A binder for this site on the ribosomal processing cysteine protease Prp from Anaerofustis faces a mixed chemical problem. The target's helices present leucines and isoleucines among small hydroxyl side chains and charged groups, so covering the greasy parts also means accommodating their polar neighbours. The starting design is a helical minibinder of 77 residues.

Target sequence: MIDISIDIKSDFIETIKLSGHAESNEKGKDLICCSISTLTISLINALTEIAKANIKADISEGFTLIEVNEKDKDKRLKSDILTKSFMLSVKGIEEENPEFIKLNITEE

Starting binder: SPRISKAALKAQMKAYRELLEDEGKEELKPFSKSELKSLFSNIISNYEDIAEDDDEVDDELEEIYKEFVKAAKKYLN

Computed backbone of the complex, before any changes:
């Protein structure tokens, strides 16, 4: 099971946390982990290269943390769109693979 | 950089299509048209790489791609 936690504060995604591994056979585990990893890297690249947002990214085995620390209004709005796109993408993968992915959204 | 998986690309195109087809269409407004073209060009390039390198037909991926491109063109006009 990959647990994906998305923390929203004042309608803005501030934190994305991924933990665990897909509990599938070796083949299915590779496909789901690859998909999530690829979406995560794509998000980080878009945040830094297109939105040019101030982020902190910590990527390690079985744990990923992305924090959006951007205070510029325009960059913050761009980063929110990109993180929302990631959330929608992961929801789509969770819908097709509910036994391997659990998405948790916390709003403040 | 690693090549995006088919599953991730399908999910990404579906997500952006949803944002492009939002009723208000203000979801993407903070981005300039140039920035959006760059973002969508990366997605389109990833599809073309998969379509060129894979010998396996994926009708679902092709349909999702067509709907994404259609929505992107409509939004950018």
């Amino acid at each position: 099971m990959i647990d994906i936690s998305i923390d929203i504060k004042s309608d803005f995604i501030e934190t994305i946390k991924l933990s665990g591994h897909a509990e599938s056979n070796e083949k299915g585990k590779d496909l789901i982990c690859c998909s999530i990893s690829t979406l995560t890297i794509s998000l980080i690249n878009a945040l830094t290269e297109i939105a040019k947002a101030n982020i902190k990214a910590d990527i390690s085995e079985g744990f990923t943390l992305i924090e959006v620390n951007e205070k510029d209004k325009d960059k913050r709005l761009k980063s929110d769109i990109l993180t929302k796109s990631f959330m929608l993408s992961v929801k789509g993968i969770e819908e097709e693979n509910p036994e391997f992915i659990k998405l948790n959204i916390t709003e403040e | 950089s690693p090549r995006i998986s088919k599953a991730a690309l399908k999910a990404q195109m579906k997500a952006y299509r949803e944002l492009l087809e939002d009723e208000g269409k203000e979801e993407l407004k903070p981005f300039s048209k140039s920035e959006l073209k760059s973002l969508f060009s990366n997605i389109i390039s990833n599809y073309e790489d998969i379509a060129e390198d894979d010998d396996e037909v994926d009708d679902e991926l092709e349909e999702i791609y067509k709907e994404f491109v259609k929505a992107a063109k409509k939004y950018l006009n």

All structures and outcomes here are computed predictions, and real binding may differ. Each trial makes one replacement in the current lead, initially the starting design.

## Trial 1: Leu39 to Ile

Changing Leu39 to Ile reduces predicted binding. From the binder's second helix, leucine rests against target Ile50 and Leu82, whereas isoleucine reaches only Ile50. Branching nearer the backbone appears less suited to spanning the pair.

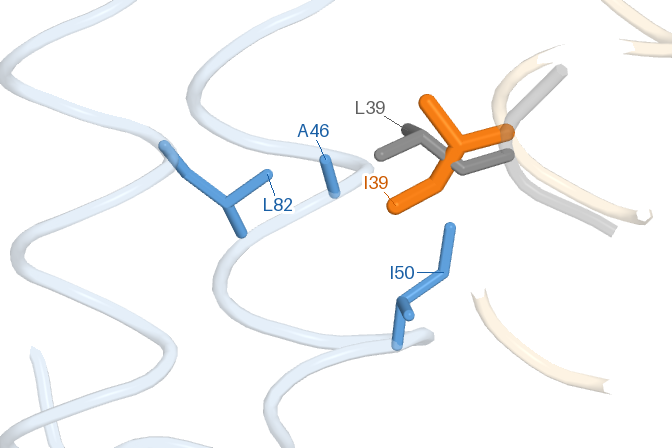
Binder Leu39 (gray) to Ile (orange), with target Ala46, Ile50 and Leu82 in blue. The close-ups each come from a single predicted structure, whose polar contacts are dashed; only those that persist from model to model count as bonds in the text.

## Trial 2: Glu35 to Asp

Glu35 to Asp, also in the second helix, is predicted to be harmful. Both acids lie against target Ile50 and form a salt bridge with target Lys78. The contacts do not explain the loss, though the shorter chain may make them less comfortably.

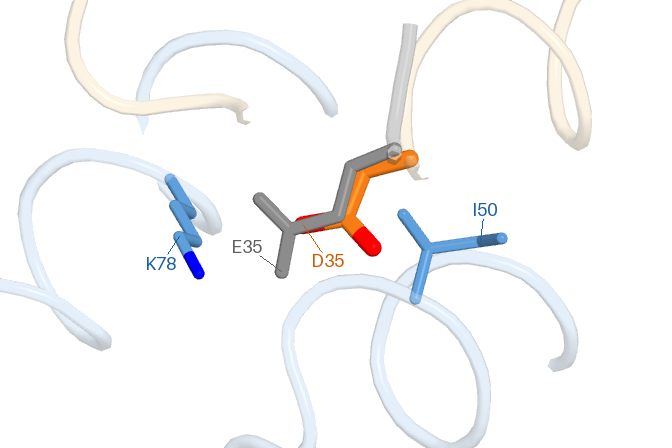
Glu35 to Asp, with target Ile50 and Lys78.

## Trial 3: Tyr16 to Ser

Tyr16 to Ser is expected to reduce affinity. The ring, on the first helix, covers target Ser85, while serine makes no steady contact. Binder Ala15 also leaves Ser85. New packing by binder Gln12 and Pro30 apparently cannot compensate.

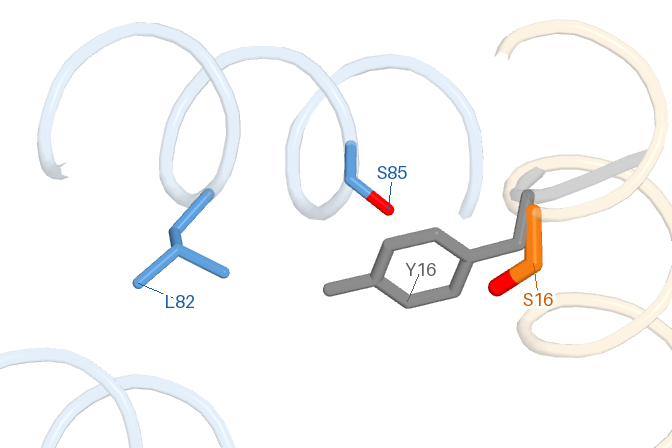
Tyr16 to Ser, beside target Leu82 and Ser85.

## Trial 4: Leu28 to Val

Leu28 to Val gives a predicted loss. Either residue only grazes target Ile81 from the first helix, and binder Gln12 and Pro30 gain contacts, so the interface offers no clear cause. Leucine may help support the binder's own fold.

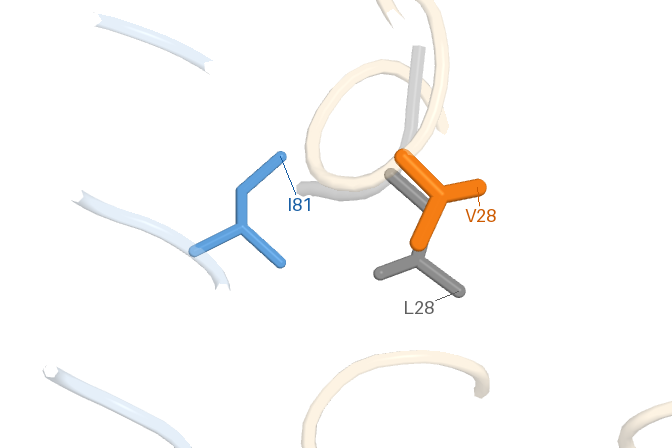
Leu28 to Val, near target Ile81.

## Trial 5: Ile4 to Met

Ile4 to Met improves predicted binding and joins the current lead. Both side chains meet target Thr38 from the binder's opening loop, but binder Pro2 now touches it too. The flexible, unbranched methionine may let the loop settle more closely.

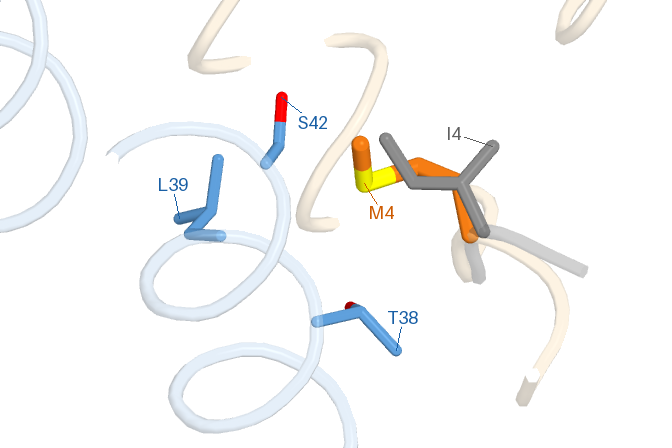
Ile4 to Met, with target Thr38, Leu39 and Ser42.

## Trial 6: Gln12 to Val

Gln12 to Val brings a large predicted loss. Glutamine extends from the first helix to lie against target Leu39 and hydrogen bond with target Ser42. Valine merely brushes target Leu39 and Ser89. It lacks both the reach and the amide, probably leaving the Ser42 hydroxyl without a partner.

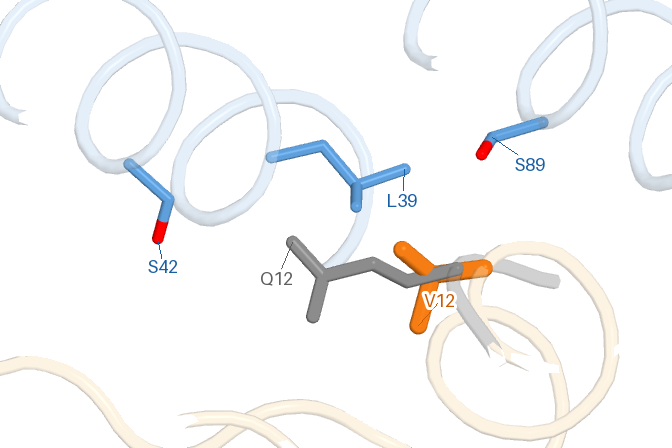
Gln12 to Val, among target Leu39, Ser42 and Ser89.

## Trial 7: Arg3 to His

With Arg3 to His, predicted binding is sharply reduced. Both loop residues make only glancing contact with target Thr38, but binder Pro2 loses its hold there. A shift of the loop is plausible, although the contacts hardly account for so large an effect.

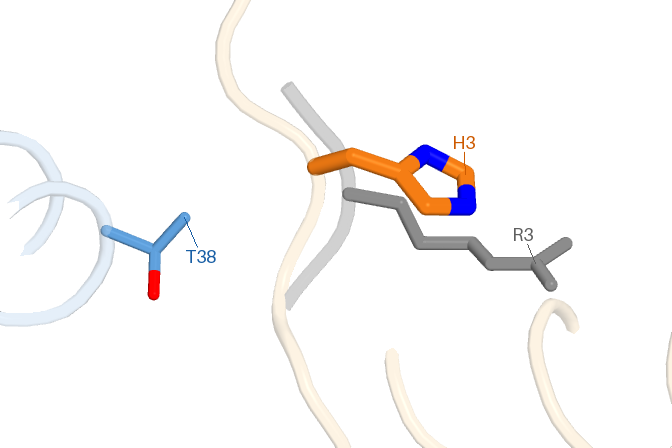
Arg3 to His, near target Thr38.

## Trial 8: Glu35 to Trp

Glu35 to Trp is predicted to be very harmful. Glutamate touches target Ile50 and pairs with target Lys78, while the variant cannot be placed reliably, leaving its contacts unknown. Lost charge and added bulk are both possible causes.

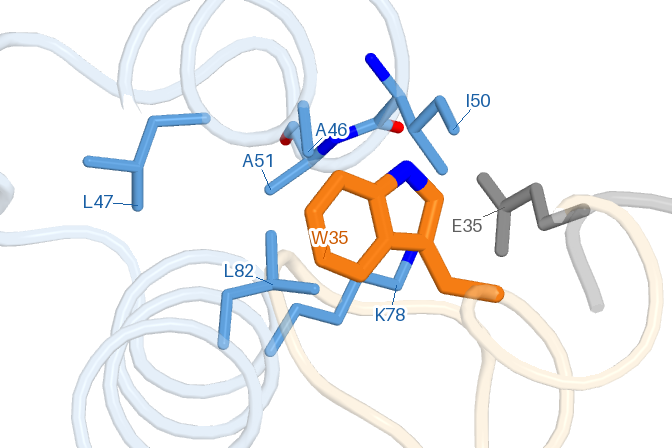
Glu35 to Trp, laid onto the earlier design's pose, with target Ile50, Lys78 and Leu82.

## Trial 9: Met4 to Thr

Predicted binding is reduced by Met4 to Thr. Threonine finds no stable contact, so target Thr38 loses this position along with binder Pro2, though it gains binder Ala8. Binder Glu18 also leaves target Leu88. The short, polar side chain seems a poorer anchor for the loop.

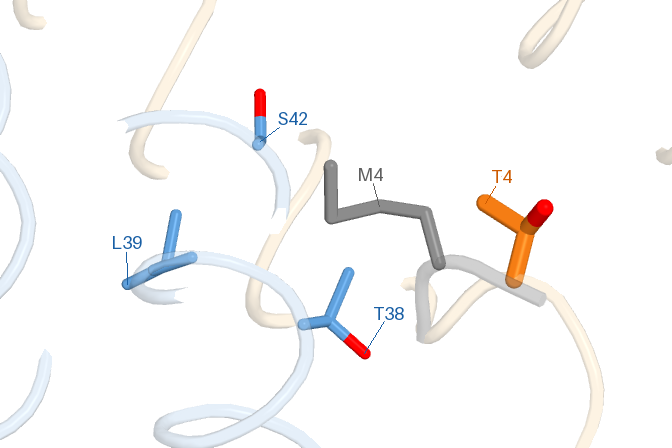
Met4 to Thr, with target Thr38, Leu39 and Ser42.

## Trial 10: Ala8 to His

Ala8 to His is expected to reduce affinity. Histidine keeps this first-helix position's contacts with target Ser35 and Leu39 and adds Thr38. However, binder Pro2 and Met4 leave Thr38, Met4 moves to target Leu31 and Ser35, and binder Ser5 loses its hydrogen bond to Ser35. The ring appears to displace the opening loop.

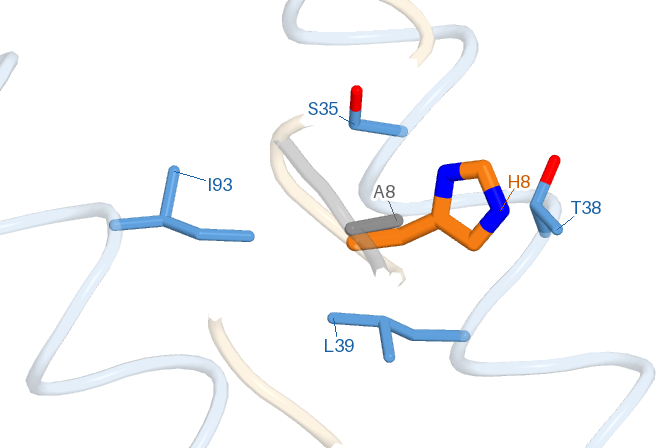
Ala8 to His, among target Ser35, Thr38, Leu39 and Ile93.

## Trial 11: Leu19 to Ile

Leu19 to Ile yields a predicted gain and is carried forward with Met4. Either isomer sits against target Ser85 and Leu88. Further along the first helix, binder Glu27 gains contact with target Ile81 and a salt bridge to target Lys84, while binder Pro30 leaves Ile81. The benefit may come from a small change in how the helix sits.

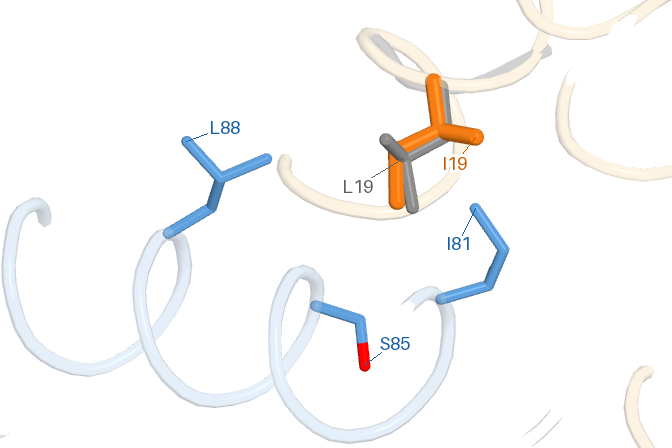
Leu19 to Ile, with target Ile81, Ser85 and Leu88.

## Trial 12: Met4 to Ile

Reverting Met4 to Ile is predicted to be harmful. Both residues touch target Thr38, so the contacts leave the difference unexplained. The preference agrees with trial 5, but binder Pro2 shows no change this time, suggesting that its contact is not methionine's whole advantage.

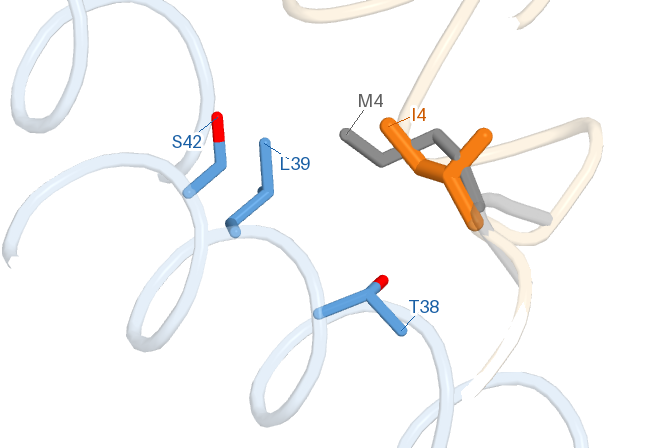
Met4 to Ile, beside target Thr38, Leu39 and Ser42.

## Trial 13: Leu39 to Ile

Retried in the current lead, Leu39 to Ile again reduces predicted binding. Isoleucine keeps target Ile50 and loses Leu82, while binder Leu28 and Pro30 take over from Glu27 against target Ile81. The same loss in two backgrounds strengthens the inference that reaching Leu82 matters.

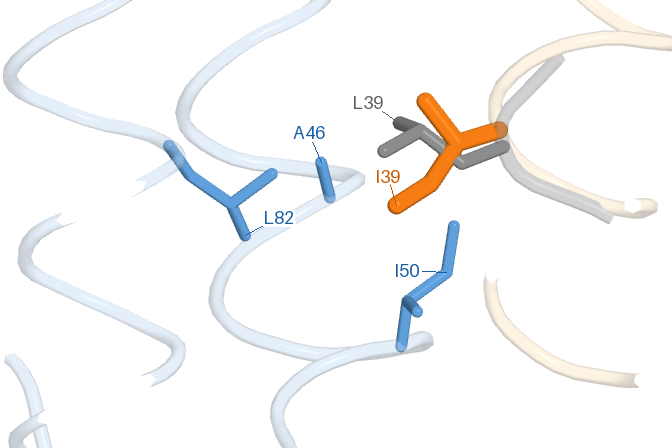
Leu39 to Ile, with target Ala46, Ile50 and Leu82.

## Trial 14: Ser38 to Glu

Ser38 to Glu leaves predicted binding essentially unchanged and is not kept. Serine skims target Ile50 from the second helix, and glutamate makes fuller contact. That may add little because binder Phe31, Glu35 and Leu39 already cover it.

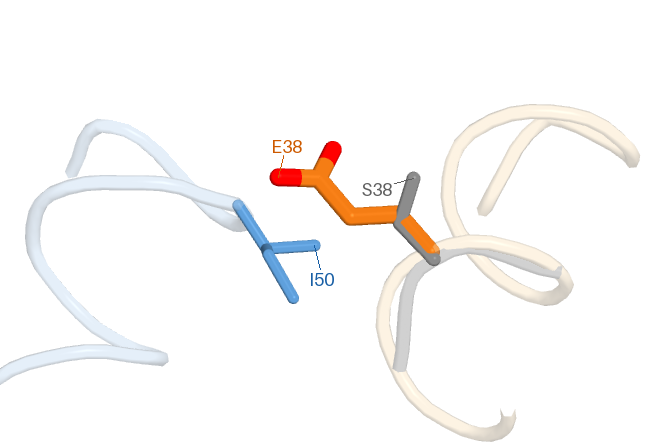
Ser38 to Glu, beside target Ile50.

## Trial 15: Glu18 to Lys

Glu18 to Lys is predicted to be harmless but no real help, so glutamate stays. Both lean on target Leu88 from the first helix. Tolerance of the charge reversal suggests that the contact relies on their hydrocarbon stems.

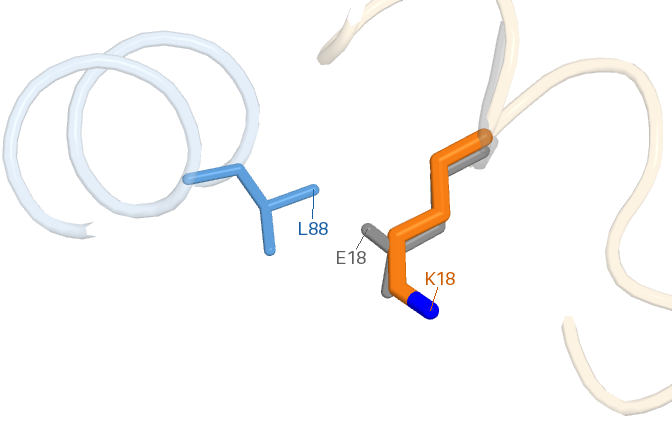
Glu18 to Lys, beside target Leu88.

## Trial 16: Ala7 to Ile

After Ala7 to Ile, expected affinity is about the same, and the current lead stands. Alanine, on the first helix, scarcely reaches target Ser35 and Ile93; isoleucine engages both, plus Ile32. Binder Ala11 and Ala15 also gain interactions with target Ser89. Why these additions bring no benefit is unclear.

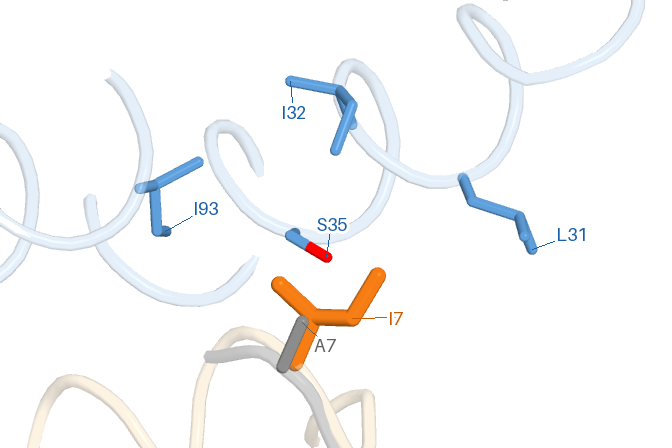
Ala7 to Ile, among target Leu31, Ile32, Ser35 and Ile93.

## Trial 17: Glu35 to Gln

Glu35 to Gln produces a predicted loss. Glutamine stays against target Ile50 and adds a hydrogen bond to its backbone, but the salt bridge to target Lys78 becomes a hydrogen bond. Together with the Asp and Trp variants, this suggests that both charge and length matter.

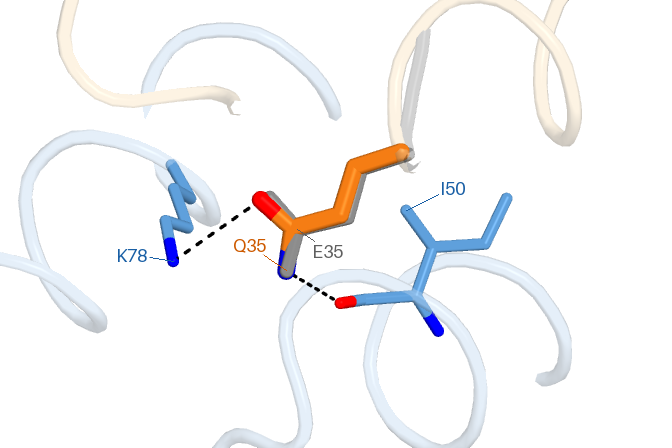
Glu35 to Gln, with target Ile50 and Lys78.

## The resulting design

The best design carries Ile4 to Met and Leu19 to Ile, and its predicted binding is greatly improved over the start, with a confidently modelled interface.

Final binder: SPRMSKAALKAQMKAYREILEDEGKEELKPFSKSELKSLFSNIISNYEDIAEDDDEVDDELEEIYKEFVKAAKKYLN

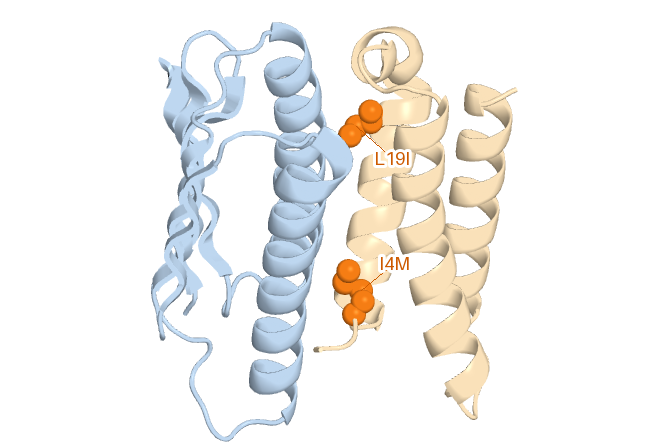
The final complex, with the target pale blue, the binder pale orange, and the replacements Ile4 to Met and Leu19 to Ile as orange spheres.

## What the target wants

In the binder's opening loop, the predictions favor methionine over isoleucine or threonine at position 4, against target Thr38, and arginine over histidine at 3. Along the first helix they favor a small alanine at 8, glutamine at 12 to hydrogen bond with target Ser42, tyrosine at 16 over target Ser85, and isoleucine at 19 against target Ser85 and Leu88.

At the target's Ile50, Lys78 and Leu82 patch, they favor glutamate's reach and charge at binder position 35 and leucine's shape at 39. Binder Phe31 also lies across this patch, though it is untested.

The replacements most to avoid are valine at 12, histidine at 3 and tryptophan at 35. Binder positions 7, 18 and 38 tolerate those tried, but extra contact alone does not ensure a predicted gain.